# Designing a minibinder against ribosomal protein L17

The target is 50S ribosomal protein L17 from Candidatus Berkelbacteria, a component of the large ribosomal subunit. The sequence used may represent one domain of it.

Target sequence: MYRVVRALSDFQQTELRSQLTSLVLYEAVTTTSAKARNLVPFSNRFFNTIRNKDLGAKKVAHSTLLDKKAIAKVFEEILPRYKDSETTFVRSLKVANRKGDNAPQTMVALIAPLKVESPKAVEAKEAAKPKAAKPSKKTS

The site spans several strands and their neighboring helices and loops. It mixes hydrophobic side chains, such as Leu93, Met107 and Ile111, with the aromatic Tyr26 and charged residues such as Glu27 and Arg91.

The starting binder was a helical miniprotein of 70 residues: ESYFERFMRLYRRFMRERSKREMRRLFMRMVRIYQGFLQDPPRYSQDNPEEREFPQAFSRMWVTYERRAQ

A model of the two together, with the target as the first chain:
């Protein structure tokens, strides 16, 4: 039984890396709610560790992600979306139980960056032509 | 009809919707569609624009839901 205990620990780590790889490639992954509790902090720590894009960050990405395309995507597409003040990269959502074994499931997905940085700056510039002095948001 | 096409039909309704209850219903339906997309065999065609646009549309929908239906 001693090897089974080690295999479970290695299996859990490999599973987290596989899930993180899928999260990077598809920007969402659905897993059991218990596994999602581990995946969320793991993912946030990973993205924060690699966000400075230096050589050390690339080494961490290569040792963590299981797919070369995921490594490229995280540096070229995902990290540029977030400002330095944005340190939370993922959110979770409880979803319908898995039909095979009725396990409770959670979807973990990348948070879209705040829409204030819309690539439609041209549209904002046109709207600034006195159309609407109403960006006064009211929320609580 | 593809998962992305179904998602985008609901996306247009969702962005126009003003009822928080209806936004929640549309949101959950769109989440189920995206789950179906994720359950299909992986398709690593980097030349497929829908594979790139779909995750961003989903993420934008989720942020909009959090801002408007919370």
């Amino acid at each position: 039984m001693y090897r089974v205990v080690r295999a479970l620990s290695d299996f859990q780590q490999t599973e987290l890396r596989s899930q993180l790889t899928s999260l990077v490639l598809y920007e969402a992954v659905t897993t059991t709610s218990a596994k999602a509790r581990n995946l969320v902090p793991f993912s946030n720590r990973f993205f924060n560790t690699i966000r400075n894009k230096d050589l050390g960050a690339k080494k961490v990405a290569h040792s963590t992600l299981l797919d070369k395309k995921a490594i490229a995507k995280v540096f070229e597409e995902i990290l540029p979306r977030y400002k330095d003040s944005e340190t939370t990269f993922v959110r979770s959502l409880k979803v319908a139980n898995r039909k095979g074994d009725n396990a409770p499931q959670t979807m973990v997905a990348l948070i879209a960056p705040l829409k204030v940085e819309s690539p439609k700056a041209v549209e904002a510039k046109e709207a600034a032509k006195p159309k609407a002095a109403k960006p006064s948001k009211k929320t609580s | 009809e593809s998962y992305f096409e179904r998602f985008m039909r609901l996306y247009r309704r969702f962005m126009r919707e003003r009822s928080k209850r209806e936004m929640r219903r549309l949101f959950m339906r769109m989440v189920r569609i995206y789950q179906g997309f994720l359950q299909d065999p992986p398709r690593y065609s980097q030349d497929n624009p829908e594979e790139r646009e779909f995750p961003q549309a989903f993420s934008r929908m989720w942020v909009t839901y959090e801002r408007r239906a919370q």

All the structures and binding outcomes below came from computation, and none was measured. Each design was built on the best one so far, called the parent, and compared with it. Mutations always refer to the binder.

## Binder helices 2 and 3

R52Y with R67Y left predicted affinity about the same. Both mutations replaced a positive charge on helix 3 with an aromatic ring. Neither the starting binder nor this design could be placed reliably on the target, so there were no trustworthy contacts to compare, and the starting binder remained the parent.

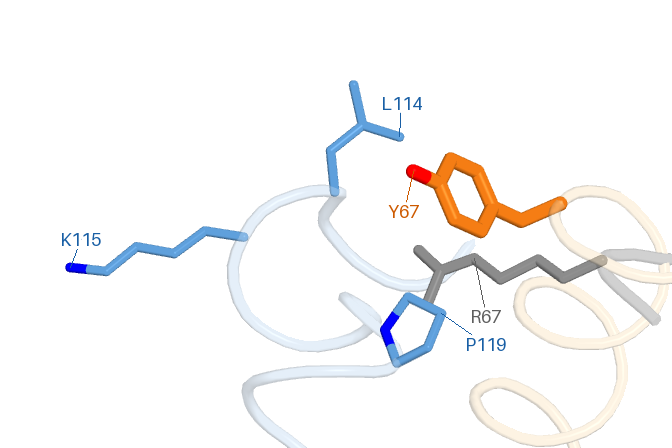
R67Y near target Leu114, Lys115 and Pro119, with the old side chain in gray, the new one in orange and target residues in blue. Throughout, dashed lines are the polar contacts of just the one model drawn; the description keeps to bonds found in a majority of the models.

P55N, also in helix 3, was expected to hurt. Asparagine offers a polar amide and a more flexible backbone than proline, but the binding mode stayed uncertain, so the decrease could not be traced to a contact.

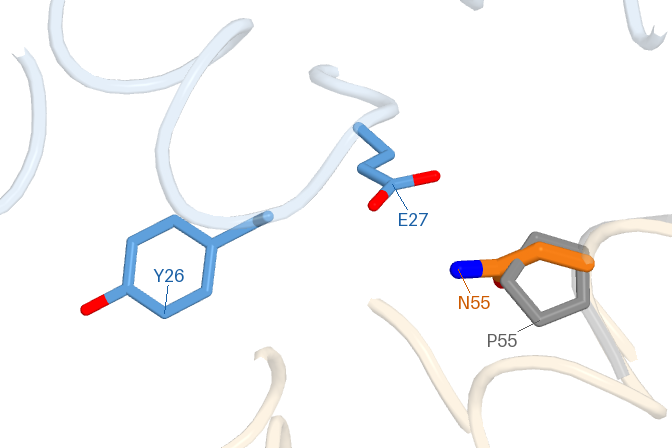
P55N near target Tyr26 and Glu27, with the old binder overlaid on the new pose.

With F27Y and F58Y, predicted affinity decreased. Each added a hydroxyl to a phenylalanine, in helix 2 and helix 3 respectively. Burying a hydroxyl without a partner is costly, though with no dependable model of the complex that explanation was only a guess.

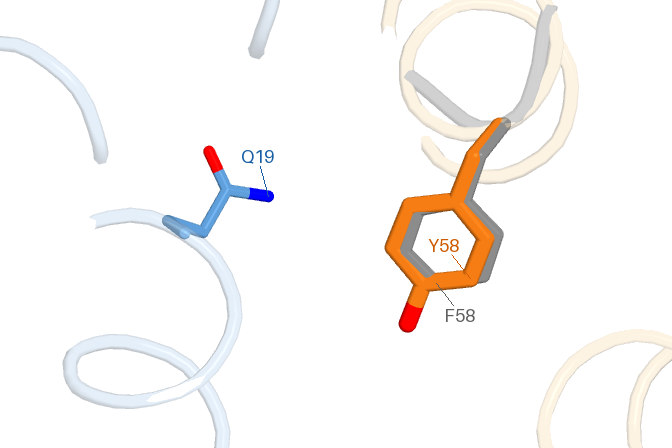
F58Y near target Gln19, with the old binder overlaid on the new pose.

The pair F27L and Q56A was expected to hurt as well. It removed an aromatic ring from helix 2 and shortened a polar side chain in helix 3. The binder's placement was again unresolved, leaving the cause unclear.

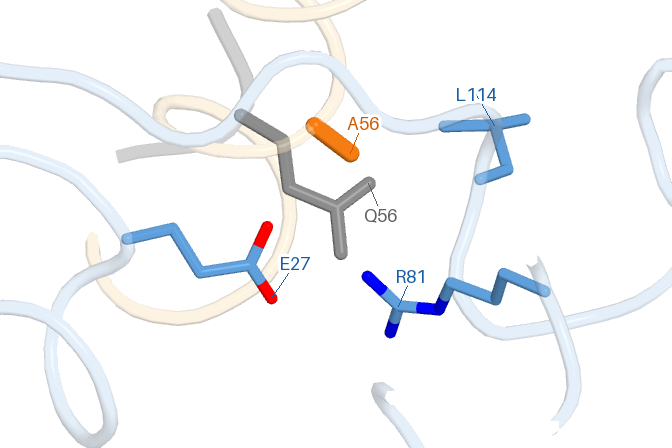
Q56A with target Glu27, Arg81 and Leu114.

P55E plus E66L lowered predicted affinity. In effect, this moved a negative charge toward the start of helix 3 and left a hydrophobic side chain in its place. No credible interface emerged, and the starting sequence was still the parent.

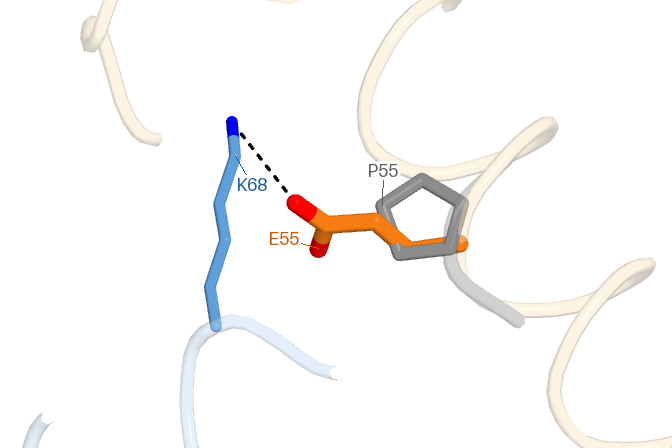
P55E near target Lys68, with the old binder overlaid on the new pose.

## Facing the target's Tyr26 and strands

Y34R together with Q56R increased predicted affinity by a large margin. The binder now took up a well-defined position on the target. Its Arg34, in helix 2, hydrogen-bonded to the backbone of target Tyr26 and lay against target Met107, while its Arg56, in helix 3, made no consistent contact.

Arginine suits such a spot because its aliphatic stem can cover a methionine while its tip donates hydrogen bonds to a backbone carbonyl. That made Arg34 the likelier contributor, although the two mutations were not tested separately. Both were carried forward in the new parent.

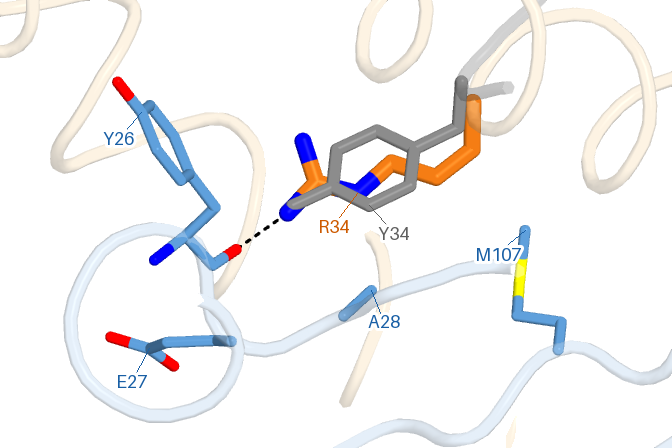
Y34R with target Tyr26, Glu27, Ala28 and Met107.

R34F with W62E was expected to hurt badly. In the parent, binder Trp62 on helix 3 covered target Arg91, Ser92, Leu93 and Ile111, and Arg34 held the Tyr26 backbone. After the changes, the binder no longer had a reliable position. Phenylalanine cannot supply that hydrogen bond, and glutamate is a poor replacement for a broad ring over leucine and isoleucine, so either loss could have been responsible.

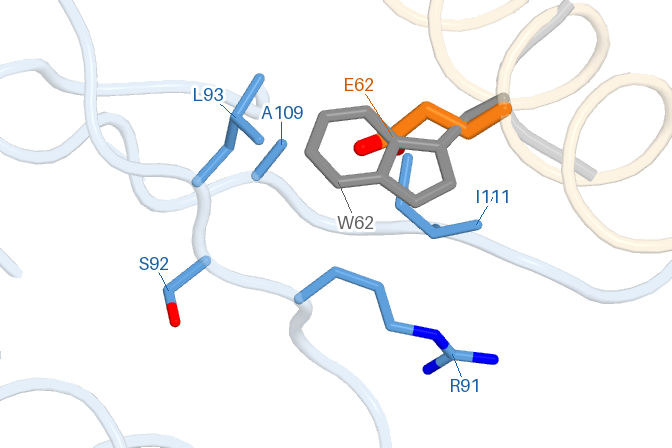
W62E with target Arg91, Ser92, Leu93, Ala109 and Ile111, with the variant overlaid on the parent's pose.

Predicted affinity increased with F37Y and A69V. Neither position 37 in helix 2 nor position 69 at the end of helix 3 touched the target consistently, before or after. The contacts therefore did not explain the gain, which may have come through the binder's own structure. This design became the parent.

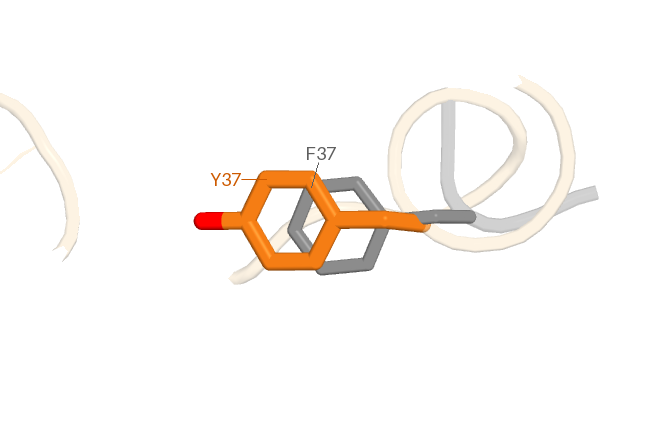
F37Y, with no target residue close enough to be drawn.

Q35Y on its own was expected to hurt. The binder's Gln35, in helix 2, rested against target Val95, and tyrosine kept that contact while also reaching Thr30. Touching more of the target did not pay here. Perhaps a flexible amide fitted this partly polar strand surface better than a rigid ring.

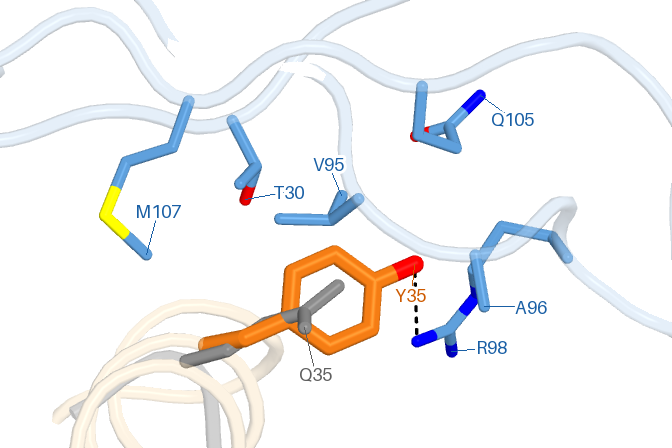
Q35Y with target Thr30, Val95, Ala96, Arg98, Gln105 and Met107.

E51Y and S59L, both in helix 3, made little difference to predicted affinity. Tyr51 sat against target Tyr26, as the glutamate had. The parent's Ser59 contacted target Ile111 and hydrogen-bonded to the backbone of Ala112, whereas leucine lost that bond and only grazed Ala109, Leu110, Ile111 and Leu114. Elsewhere, binder Val31 picked up a contact with target Val95. Small gains and losses may have cancelled, and the parent was kept.

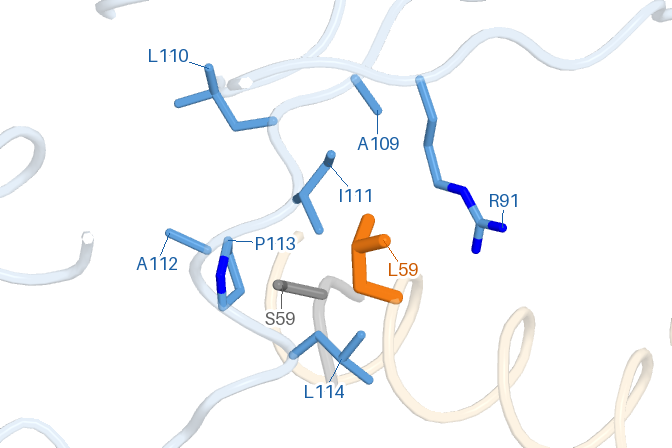
S59L with target Arg91 and the stretch from Ala109 to Leu114.

R34L combined with Q35M brought a large decrease in predicted affinity. These helix 2 neighbors had contacted target Tyr26 and Met107, and Val95, respectively, but with both made hydrophobic the binding mode became uncertain. Leucine, like phenylalanine, has no side-chain donor for the Tyr26 backbone. The result fitted a need for arginine at 34, although the methionine may have contributed.

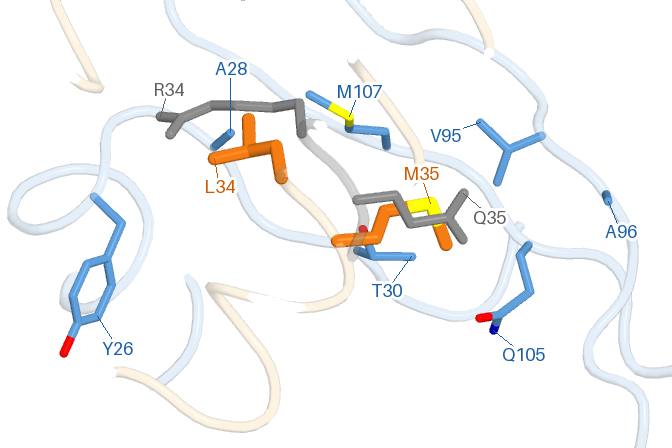
R34L and Q35M with target Tyr26, Ala28, Thr30, Val95, Gln105 and Met107.

S59I and W62N were expected to hurt severely. Together they removed the hydroxyl that bonded to target Ala112 and the ring that covered Arg91, Ser92, Leu93 and Ile111, and the complex could no longer be modelled with confidence. Since a design with leucine at 59 had been tolerated, I would suspect the loss of tryptophan first. However, isoleucine branches closer to the backbone and could have caused its own trouble.

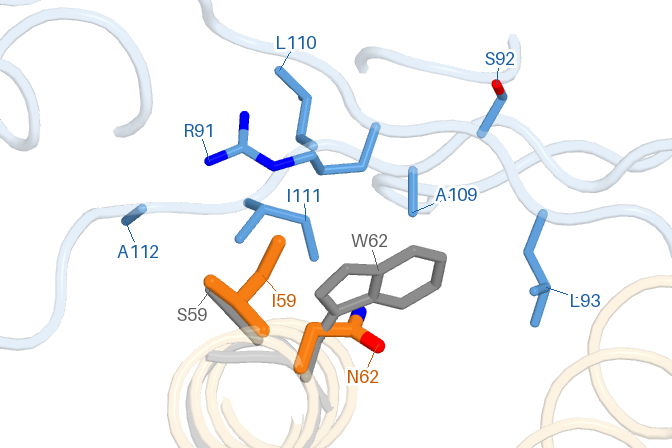
S59I and W62N with target Arg91 to Leu93 and Ala109 to Ala112, with the variant overlaid on the parent's pose.

## Helix 2 and the connecting loop

For Y11E with L38A, predicted affinity fell steeply. Binder Leu38, in helix 2, had nestled against target Tyr26 and Ala28, while alanine only brushed Thr30. The contact between binder Phe27 and target Leu93 disappeared too, suggesting that helix 2 sat less snugly. Position 11, in helix 1, had no lasting target contact in either form, but a charge there might have disturbed the binder's fold.

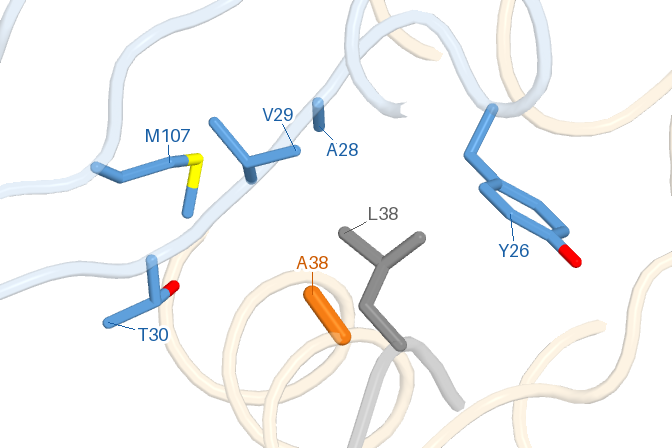
L38A with target Tyr26, Ala28, Val29, Thr30 and Met107.

K20P was expected neither to help nor to hurt. This helix 2 position stayed clear of the target as either lysine or proline. Proline often disrupts helices, but it is more easily accepted near their beginning, which may explain the tolerance. The mutation was not kept.

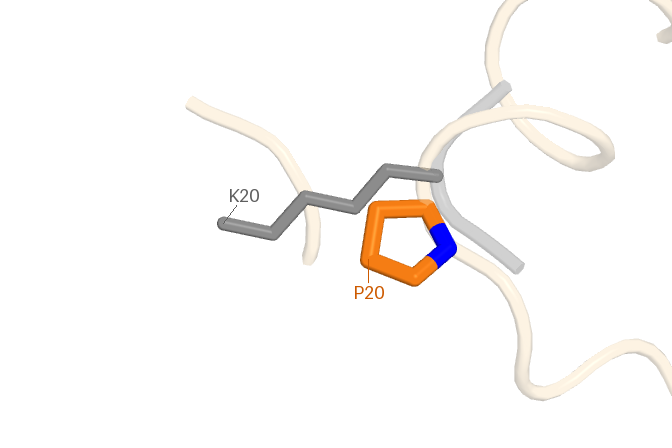
K20P, with no target residue near enough to show.

P41Y with R68I decreased predicted affinity sharply. Pro41, in the binder's loop between helices 2 and 3, had lain against target Tyr26, and the larger tyrosine made only glancing contact with it. Position 68, in helix 3, remained off the interface. Binder Arg43 gained a backbone hydrogen bond to target Tyr26 and binder Gln46 reached target Lys69, but these did not compensate. Proline may have helped hold the loop in a shape that fitted Tyr26.

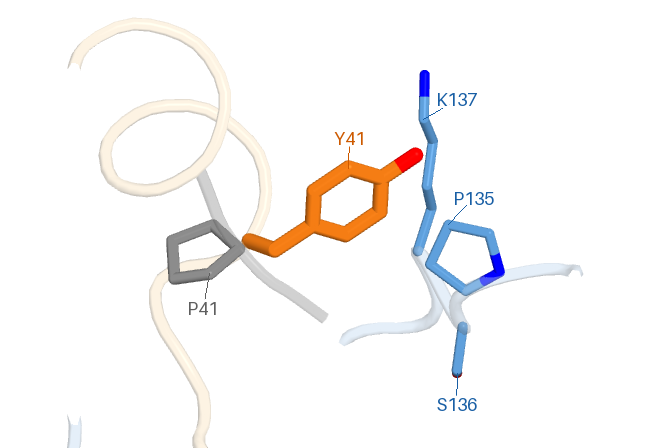
P41Y with target Pro135, Ser136 and Lys137, with the old binder overlaid on the new pose.

L38F and V63I were expected to hurt a great deal. Phe38 touched the same target residues as leucine, Tyr26 and Ala28. On helix 3, position 63 exchanged its contact with target Leu114 for Ile111, Ala112 and Pro113. Those contacts alone did not account for so large a drop. Both side chains grew, so crowding was plausible, and the designs with alanine and phenylalanine at 38 were consistent with leucine being about the size that fits.

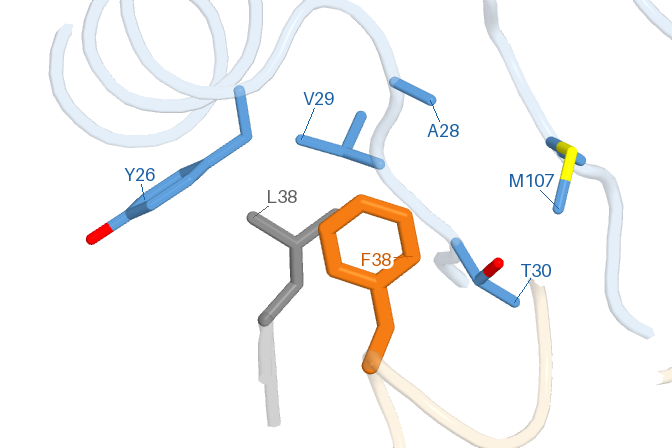
L38F with target Tyr26, Ala28, Val29, Thr30 and Met107.

A large decrease in predicted affinity followed F27R and Y44N. Binder Phe27 had contacted target Leu93. Binder Tyr44, in the loop, had lain against target Leu25, Tyr26 and Lys69, with a backbone hydrogen bond to Tyr26. The mutant had no dependable placement at all. A charged arginine is a poor partner for leucine, and asparagine is too small to cover the surface that tyrosine did, so both changes probably mattered.

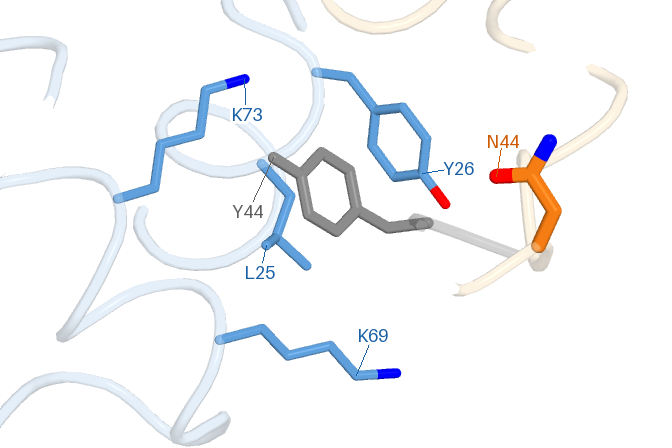
Y44N with target Leu25, Tyr26, Lys69 and Lys73, with the variant overlaid on the parent's pose.

## Helix 3 opposite the target's Tyr26 and Glu27

The single mutation E51Q was expected to help. Glu51 had rested against target Tyr26, whereas glutamine only skimmed it, and the binder moved into a different position on the target. The gain thus did not come with closer contact at this residue. Removing a negative charge in the region of target Glu27 may have helped, but the earlier tyrosine also removed it and, alongside S59L, gave no net gain. The cause remained uncertain, and this design became the parent.

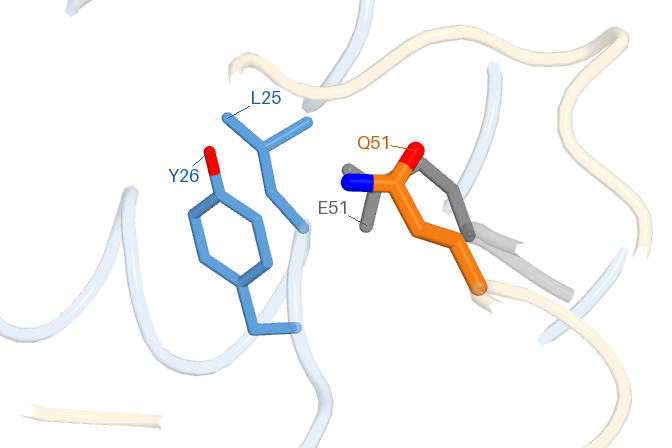
E51Q with target Leu25 and Tyr26.

R34Y with P55R decreased predicted affinity greatly. Back as tyrosine, position 34 lost its hydrogen bond to the target's Tyr26 backbone and made only light contact with Ala28 and Met107. Arg55 kept proline's contact with target Glu27 and added a salt bridge to it, but also came close to the positively charged target Lys73.

The binder moved, and although its Trp62 gained target Ala109, its loop loosened. Pro41 lost its contact with target Tyr26, Pro42 its backbone hydrogen bond to that residue, and Tyr44 its contact with Leu25. The new salt bridge apparently could not make up for a weaker hold around Tyr26, and the parent was retained.

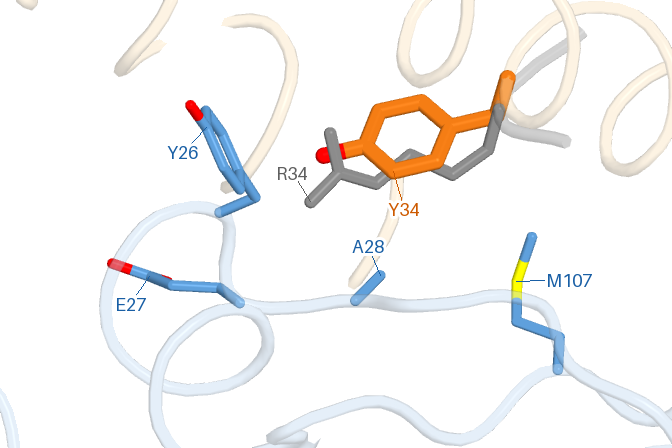
R34Y with target Tyr26, Glu27, Ala28 and Met107.

## The interface as a whole

The best design overall carried Y34R, F37Y, E51Q, Q56R and A69V. Its predicted affinity was far higher than that of the starting binder, and its interface was modelled with confidence.

Final sequence: ESYFERFMRLYRRFMRERSKREMRRLFMRMVRIRQGYLQDPPRYSQDNPEQREFPRAFSRMWVTYERRVQ

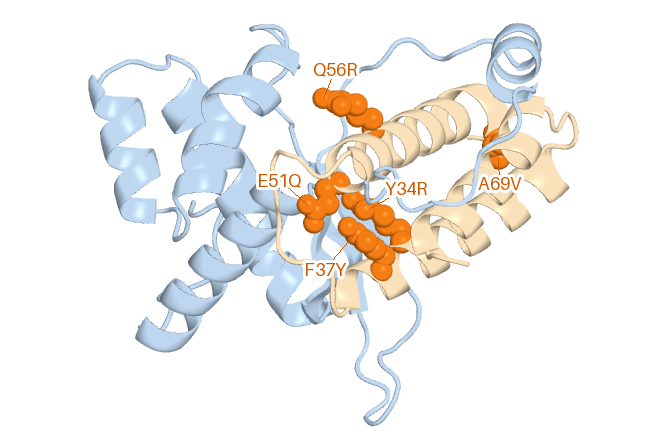
The whole final complex, with the target in pale blue, the binder in pale orange and the side chains that differ from the start as orange spheres.

The predictions favored a binder that surrounded target Tyr26 and engaged its backbone. Binder Arg34 supplied a long hydrogen-bond donor that also lay against Met107. In the binder's loop, Pro41 and Tyr44 contacted Tyr26, Pro42 and Tyr44 formed backbone hydrogen bonds with it, and the Tyr44 ring extended to target Leu25, Lys69 and Lys73. Nearby, a medium-sized Leu38 covered target Ala28, and Pro55 sat against target Glu27.

Over the strands, the models favored hydrophobic cover. Binder Phe27, Val31, Phe58 and Trp62 shared the patch formed by target Leu93, Met107 and Ile111, with Trp62 also lying along Arg91. Polar side chains lined the edges: binder Gln35 hydrogen-bonded to target Gln105 and Ser59 to the Ala112 backbone, while Arg60 and Glu66 formed salt bridges with target Glu117 and Arg91, respectively. Binder Arg56 ended up near the like charge of target Arg81, so its own value was uncertain.

The predictions argued against replacing Arg34 with an aromatic or aliphatic residue, putting charged or small polar residues in place of the rings at 27, 44 and 62, resizing Leu38, or replacing Pro41 or Pro55. Most of that evidence came from paired mutations, so it is less certain for any one position. Tyrosine at 35 was disfavored on its own, while glutamine was preferred to glutamate at 51. Overall, the models favored keeping the backbone hydrogen bonds and the close hydrophobic fit, and extra bulk or additional contacts did not reliably improve on them.